# A nanobody against ribosomal protein uL23

Target sequence: MAKVVDAKYYDLLRTPIITENSMQLVESANRYTFKVPKTANKVEIKKAVEAVFGVEVIKVNTITVLPKYKKVGKYAGLKPGYKKAIVQLKEGQKIPAFAV

Starting nanobody: QVQLQESGGGLVQPGGSLRLSCAASGTVSNMLMMGWYRQAPGKERELVASIVTPDRTVYAESVEGRFTISRDNVKNTLYLQMNSLKPEDTAMYYCRDQIYDSWGQGTQVTVSS

Predicted complex (target, then binder):
Amino acid sequence: MAKVVDAKYYDLLRTPIITENSMQLVESANRYTFKVPKTANKVEIKKAVEAVFGVEVIKVNTITVLPKYKKVGKYAGLKPGYKKAIVQLKEGQKIPAFAV
Amino acid sequence: QVQLQESGGGLVQPGGSLRLSCAASGTVSNMLMMGWYRQAPGKERELVASIVTPDRTVYAESVEGRFTISRDNVKNTLYLQMNSLKPEDTAMYYCRDQIYDSWGQGTQVTVSS
């Protein structure tokens, strides 16, 4: 089923974070982790996840990851910070892309 | 990692059609959270269409009703059928696998009379 989505919402959910720890949260608590812009707030994140995936979000937690200074070969630069969003879905709902 | 190769771009008249293809290879995802983005000169890259779940496909408002995203999981290929093209659709079109944060090199679409 096609759905019109403001591109801002989809782009706000930059990259799912898929690690051993984040997948345990999916299994144990129905919580999904995304990398979002530092400027995103919980209301925006909830709206984006609901609009993009067609689910009901009951809780959002955020963790700010600070920028890190990093040297890569002959270059040194600032690795930009980001925000982790941990989004809990209504019981019985899932995001199948996390079944990797 | 996944490798993405777009094809099908070109020059087309307003009102025309093109079909873009994105062949995925390597460590291929389940073809979910895969989609098309575009970037016009002087503008930020924007979402065009994405398959987010097996039964949920999302479109930017500017292309709804004109573009259709689809996939072939046997061929690991993502498609974008673009109909009723307008000059505003002129851009470099990129395939993205959001799970692996991977992008193709892009294919140019130019809509001009």

The target is large ribosomal subunit protein uL23 from Mycoplasmatota. The site includes its N-terminal segment, the helical Tyr10, a loop from Leu13 to Ile18, and a largely nonpolar patch around Val52, Phe53, Pro96 and Ala97. The starting nanobody lays CDR2 along the N-terminal segment, CDR3 against the loop and CDR1 on the patch.

All structures and effects described here are computed by a model, not measured. Residues are numbered sequentially along each chain, not by an antibody scheme. Each round alters the template, meaning the best design so far, and substitutions always belong to the binder.

## Round 1: S50Y and T57Y

The binder with S50Y and T57Y is predicted to be weaker than the template. In CDR2, Ser50 hydrogen-bonds to target Tyr10, while the Thr57 backbone pairs with target Met1 and Lys3. Two aromatic rings may crowd these close contacts, but the model cannot place the variant reliably.

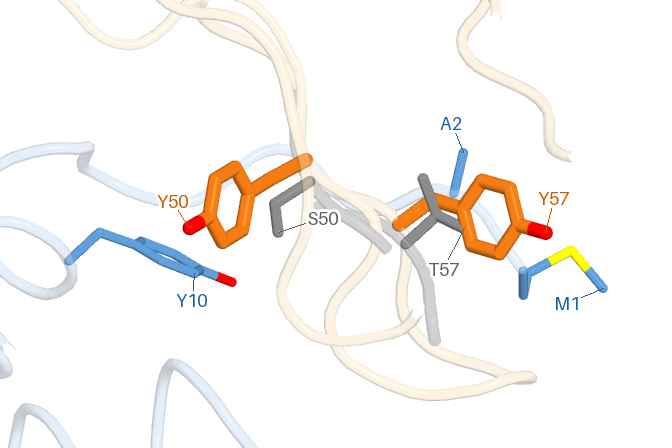
S50Y and T57Y near target Met1, Ala2 and Tyr10, with old side chains gray, new ones orange and target residues blue. Dashes in these pictures mark polar contacts in a single prediction; the text follows the consensus of the predictions, so the two can differ.

## Round 2: P54R, R56K and V58E

According to the model, P54R, R56K and V58E probably lower affinity sharply. In the template, Pro54 rests on target Pro96, Arg56 hydrogen-bonds to the backbone of target Ala51 and Val52, and Val58 lies against target Val5 and Tyr10. No dependable pose emerges, though charges at two nonpolar contacts are a plausible cost.

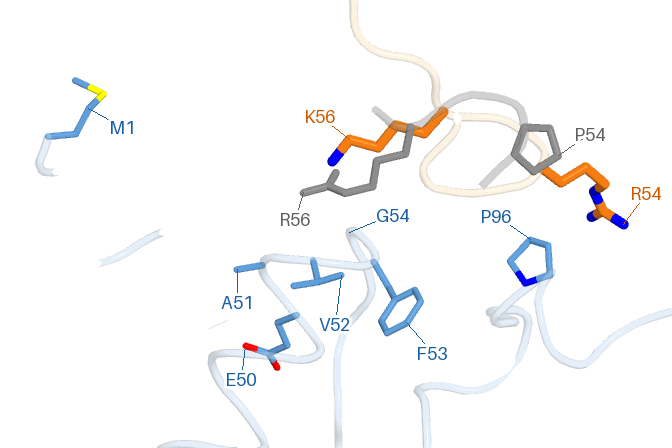
R56K and P54R near target Ala51 to Gly54 and Pro96.

## Round 3: D55N, T57Y and V58T

The D55N, T57Y and V58T variant seems, in prediction, to bind less strongly than the template. Binder positions 55 and 57 pair with the target's N-terminal backbone, and Thr58 brings a hydroxyl to a hydrophobic contact. With the pose uncertain, no single cause can be identified.

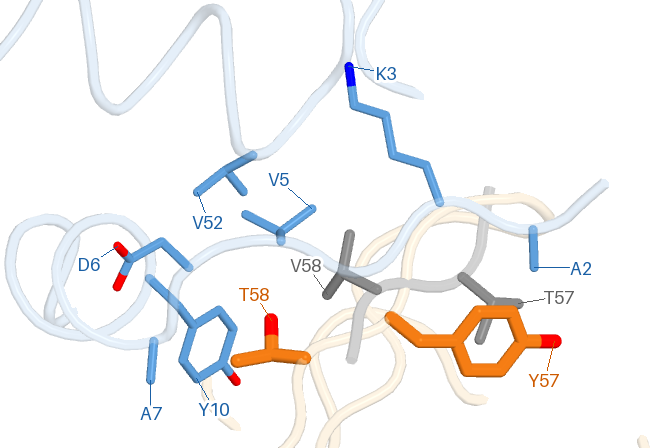
T57Y and V58T near target Ala2, Lys3, Val5 and Tyr10.

## Round 4: R56V and I99S

The predicted effect of R56V with I99S is reduced affinity. Valine lacks the reach and hydrogen-bond donors of Arg56, and serine gives up the bulk that CDR3's Ile99 sets against target Pro16, Ile18 and Ala97. Either loss could matter, but the variant's placement is unresolved.

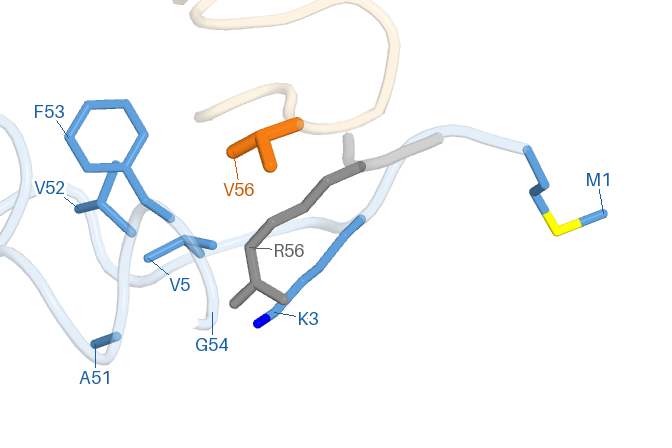
R56V near target Lys3 and Ala51 to Gly54.

## Round 5: N30F

With N30F, the binder is expected to be weaker than the template. Asn30, in CDR1, has no persistent target contact at this stage and the variant has no trustworthy pose, so the contacts offer no explanation.

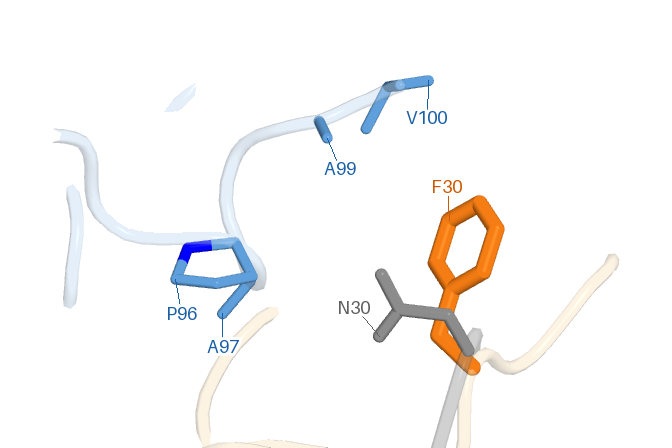
N30F near target Pro96, Ala97, Ala99 and Val100.

## Round 6: Y100V and D101Y

The model suggests that Y100V and D101Y raise affinity greatly. Position 100 of CDR3 makes no lasting contact with either side chain. Asp101 only grazes target Thr15, whereas Tyr101 lies against target Thr15 and Ile18 and hydrogen-bonds to the backbone of target Pro16 and Ile18.

Tyrosine plausibly suits this loop because it can both cover nonpolar surface and bond to exposed main chain, although this round does not separate the two substitutions. CDR2 also shifts, with Asp55 now pairing with target Lys3 instead of Met1. Both substitutions enter the template.

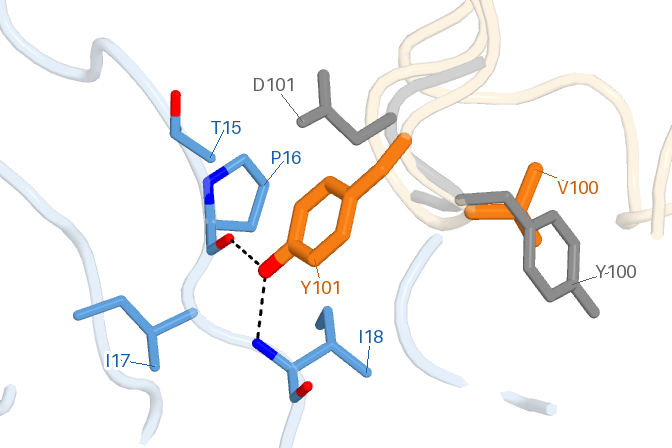
D101Y and Y100V near target Thr15 to Ile18, with the earlier binder superposed on the variant's pose.

## Round 7: V52L

The V52L variant appears, by computation, to bind far less strongly than the template. Binder Val52, in CDR2, touches target Tyr10, Val52 and Phe53, and leucine trades the Phe53 contact for target Val5. The hydrogen bond to target Tyr10 passes from binder Ser50 to Tyr37, and binder Pro54 leaves target Pro96. In this background, the longer side chain may unsettle its neighbors.

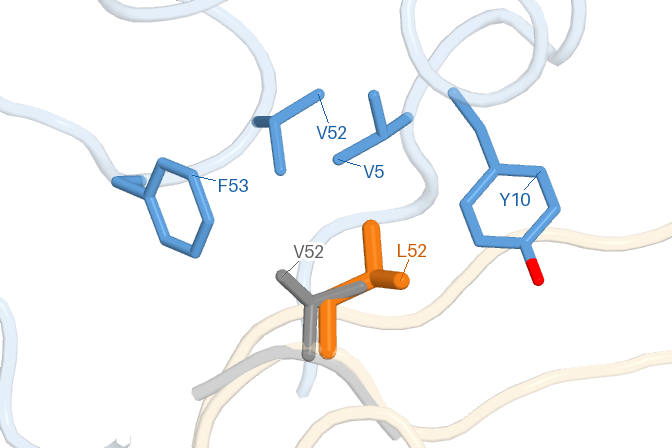
V52L among target Val5, Tyr10, Val52 and Phe53.

## Round 8: V52L and Y59S

V52L with Y59S is computed to be strongly affinity-reducing. Serine removes the CDR2 ring that rests on target Val4, and no reliable pose results. Since V52L alone already fares poorly in this template, the part played by Y59S is unclear.

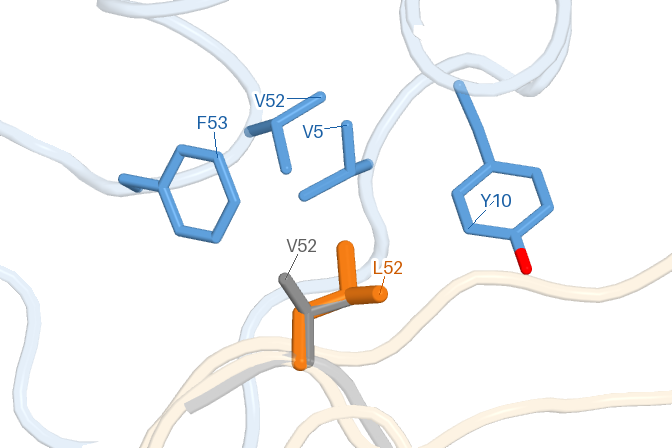
V52L shown with target Val5, Tyr10, Val52 and Phe53.

## Round 9: L32Q and Y59D

The binder carrying L32Q and Y59D is predicted to be much weaker than the template. Leu32, in CDR1, covers target Pro96 and Ala97. Glutamine keeps Ala97 and bonds to its backbone but loses Pro96, while Asp59 merely brushes target Val4 and Ala7.

Binder Met33, Pro54 and Ile99 also lose contacts with target Pro96 to Phe98. The new hydrogen bond apparently does not make up for the lost nonpolar packing.

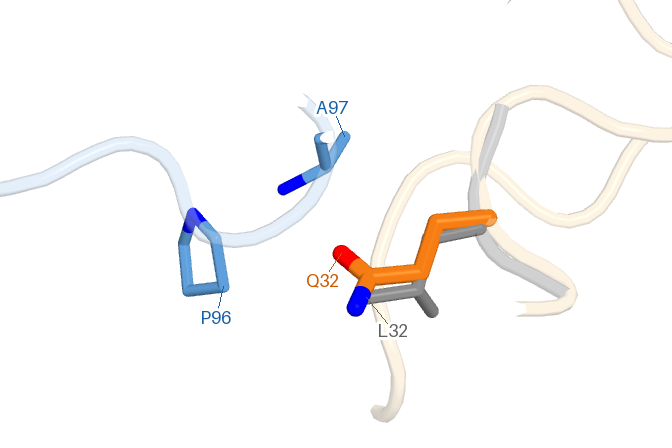
L32Q beside target Pro96 and Ala97.

## Round 10: L32Y, T57V and V58I

In the model, L32Y, T57V and V58I probably cut affinity substantially. Tyr32 retains leucine's partners. Val57 gains target Ala2 but lacks the backbone bond to target Val5, and Ile58 loses target Ala7. Binder Asp55 also stops pairing with target Lys3, which suggests a loosened CDR2 strand without showing which substitution is responsible.

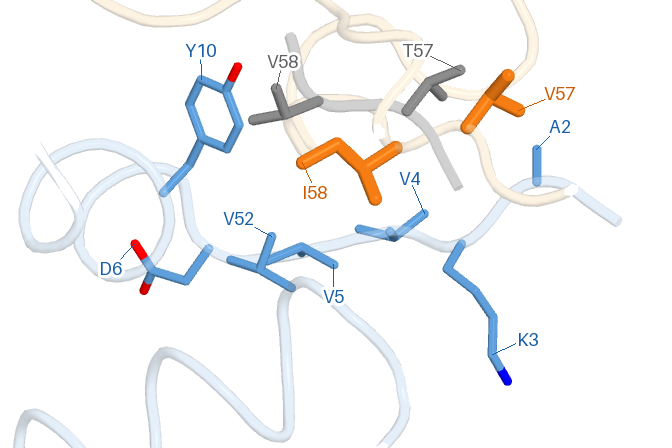
V58I and T57V along target Ala2 to Asp6, with Tyr10 and Val52.

## Round 11: V58I and Y101R

The V58I and Y101R variant seems likely, from the model, to bind far less strongly than the template. Arg101 only skims target Arg14 and Thr15, forfeiting tyrosine's packing and hydrogen bonds at target Ile18 and Pro16. Its charge may also be unwelcome beside that arginine. Ile58 again loses target Ala7, so both substitutions may contribute.

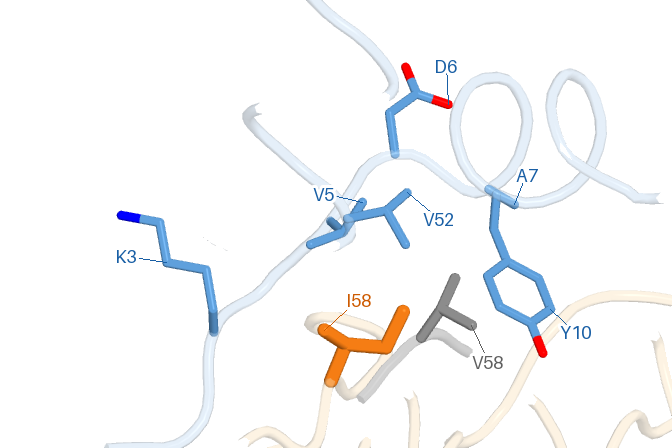
V58I near target Val5, Ala7 and Tyr10.

## Round 12: T57V

T57V on its own is predicted to enhance affinity. Valine preserves threonine's backbone bonds to target Lys3 and Val5 and adds packing against target Ala2 and Val4, although binder Val58 loses touch with target Val5.

Replacing a hydroxyl with a methyl keeps the branched shape that favors an extended strand, and presumably suits these nonpolar neighbors better. Val57 joins the template.

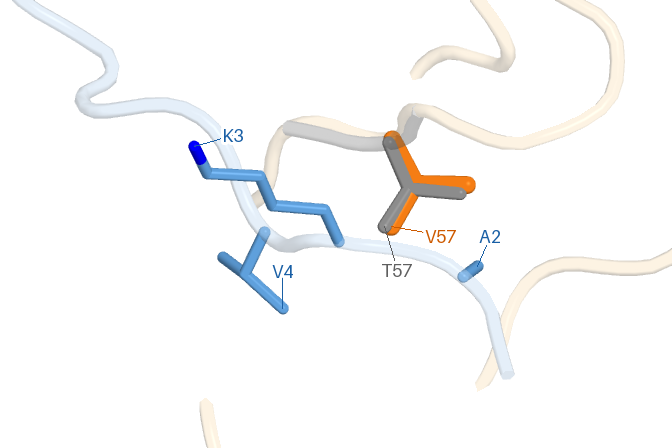
T57V beside target Ala2, Lys3 and Val4.

## Round 13: V52L, Y59S and V100Y

With V52L, Y59S and V100Y, the binder is expected to be stronger than the template. Leu52 again exchanges target Phe53 for Val5, and Ser59 keeps only a faint contact with target Val4. The restored Tyr100 reaches target Val100, where binder valine has no steady partner. Binder Gln98 gains packing on target Tyr10, and Ile99 on target Ile18.

The first two substitutions fare badly in round 8, so their effect appears to depend on Val57, Tyr100 or both. All three are carried forward.

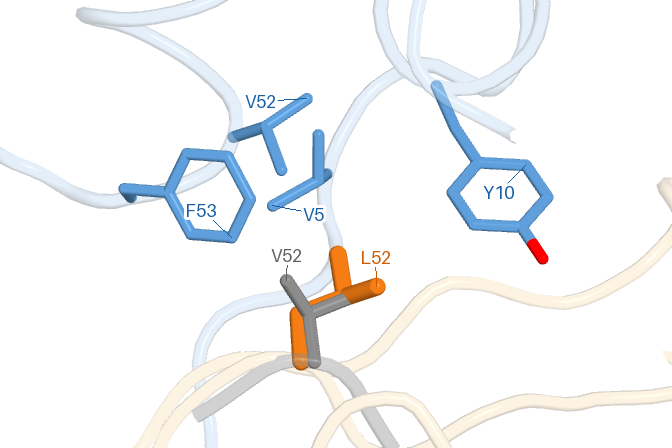
V52L in the setting of target Val5, Tyr10, Val52 and Phe53.

## Round 14: Y101D

The model indicates that Y101D probably lowers affinity. Aspartate loses the packing on target Ile18 and the bonds to the target's Pro16 and Ile18 backbone, and binder Tyr100 slips off target Val100. This single reversion supports a real role for Tyr101 in the gain of round 6.

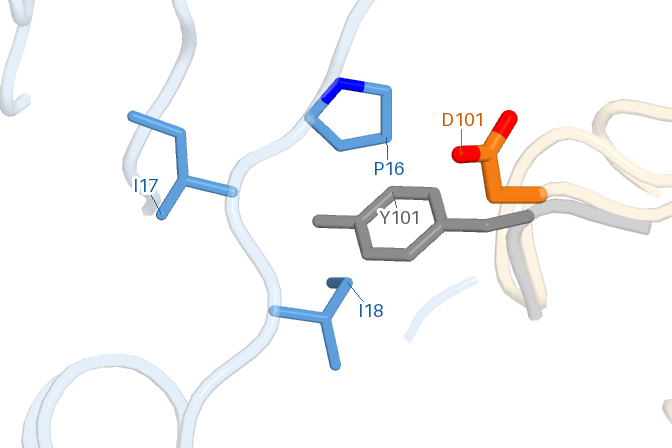
Y101D beside target Pro16, Ile17 and Ile18.

## Round 15: M33V, R56W and Q98Y

The M33V, R56W and Q98Y variant appears in prediction to bind much less strongly than the template. Met33, in CDR1, spans target Pro16, Phe53 and Ala97, which valine may be too short to do. Aromatic rings replace Arg56 and CDR3's Gln98, which hydrogen-bonds to target Tyr10 and the Arg14 backbone. The resulting pose is too uncertain to apportion the loss.

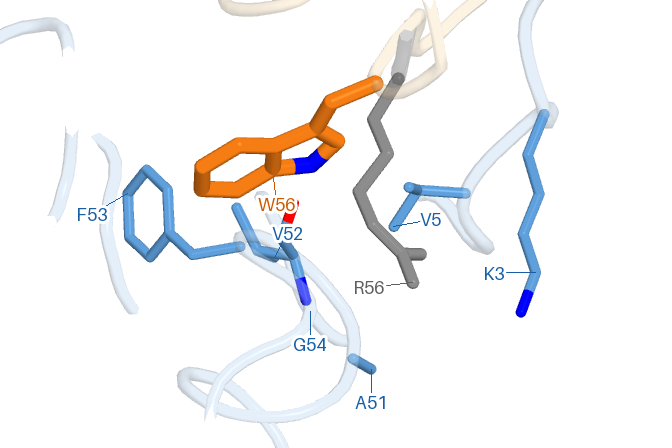
R56W near target Lys3, Val5 and Ala51 to Gly54, with the variant superposed on the template's pose.

## Round 16: D55G and V58I

The computed effect of D55G with V58I is a large reduction in affinity, with no reliable pose. Glycine may make the backbone that pairs with target Lys3 too flexible, and isoleucine may fit less well than valine against target Ala7 and Tyr10.

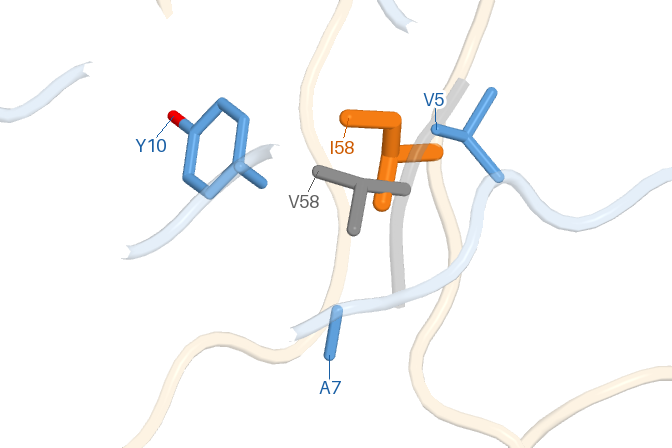
V58I shown with target Val5, Ala7 and Tyr10.

## Round 17: R56Y and Q98R

The binder with R56Y and Q98R is predicted to be far weaker than the template. Tyrosine removes the like charge beside target Lys3, but also the flexible arginine chain that lies across target Val5, Phe53 and Gly54. Arg98 introduces a positive charge near target Arg14. Either could be costly, though the model finds no convincing placement.

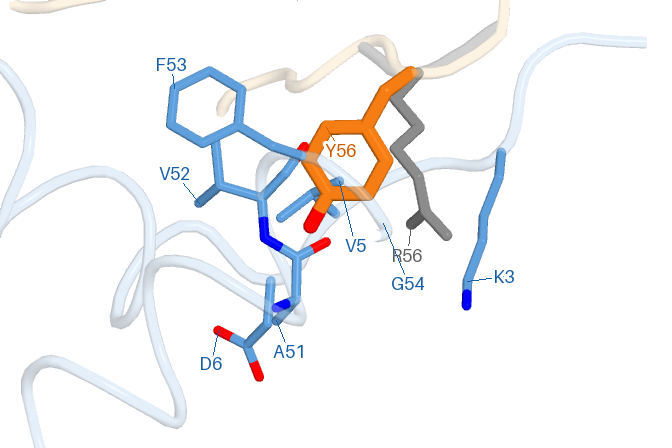
R56Y near target Lys3, Val5 and Ala51 to Gly54, with the variant overlaid on the template's pose.

## Round 18: N30V, R56L and Q98I

According to the model, N30V, R56L and Q98I probably lower affinity steeply. In the template, binder Asn30, Arg56 and Gln98 bond to the target backbone at Pro96, Ala51 and Arg14, respectively. Aliphatic side chains cannot form hydrogen bonds, a plausible reason for the loss, although the variant's pose is undetermined.

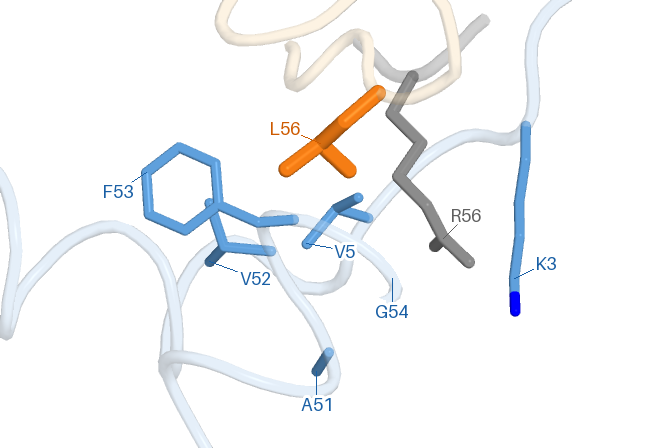
R56L near target Lys3, Val5 and Ala51 to Gly54, with the variant placed on the template's pose.

## The resulting design

The best design is the template from round 13: QVQLQESGGGLVQPGGSLRLSCAASGTVSNMLMMGWYRQAPGKERELVASILTPDRVVSAESVEGRFTISRDNVKNTLYLQMNSLKPEDTAMYYCRDQIYYSWGQGTQVTVSS

It differs from the start by V52L, T57V, Y59S and D101Y. Its predicted binding is far stronger, and its interface is modelled with confidence.

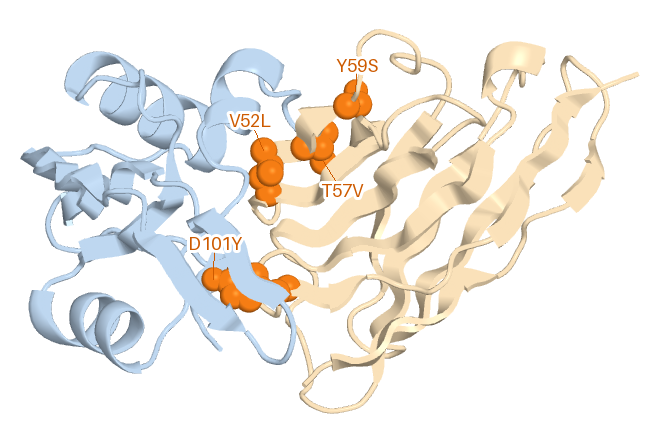
The whole final complex, with the target pale blue, the binder pale orange and side chains that differ from the start as orange spheres.

## What this target wants from a binder

The predictions favor a CDR2 strand paired with the backbone of target Lys3 and Val5, with a small, branched, nonpolar side chain at binder position 57. In CDR3 they favor tyrosine at 101, which both packs against and hydrogen-bonds to the target's Pro16 to Ile18 loop. Leu52 and Ser59 are favored only in the company of Val57 and Tyr100.

The best design also keeps nonpolar Leu32, Met33, Pro54 and Ile99 against the target's Phe53 and Pro96 to Phe98 region, and Val58 against target Ala7 and Tyr10. Arg56 and Gln98 supply long, polar side chains that reach the target's main chain. Every variant replacing one of these scores worse, but always alongside other substitutions, so their individual importance is inferred.

The predictions disfavor aspartate at binder position 101 and phenylalanine at 30. With less certainty, they also argue against arginine at 101, tyrosine at 57, isoleucine at 58, and polar or charged groups in place of the nonpolar contacts.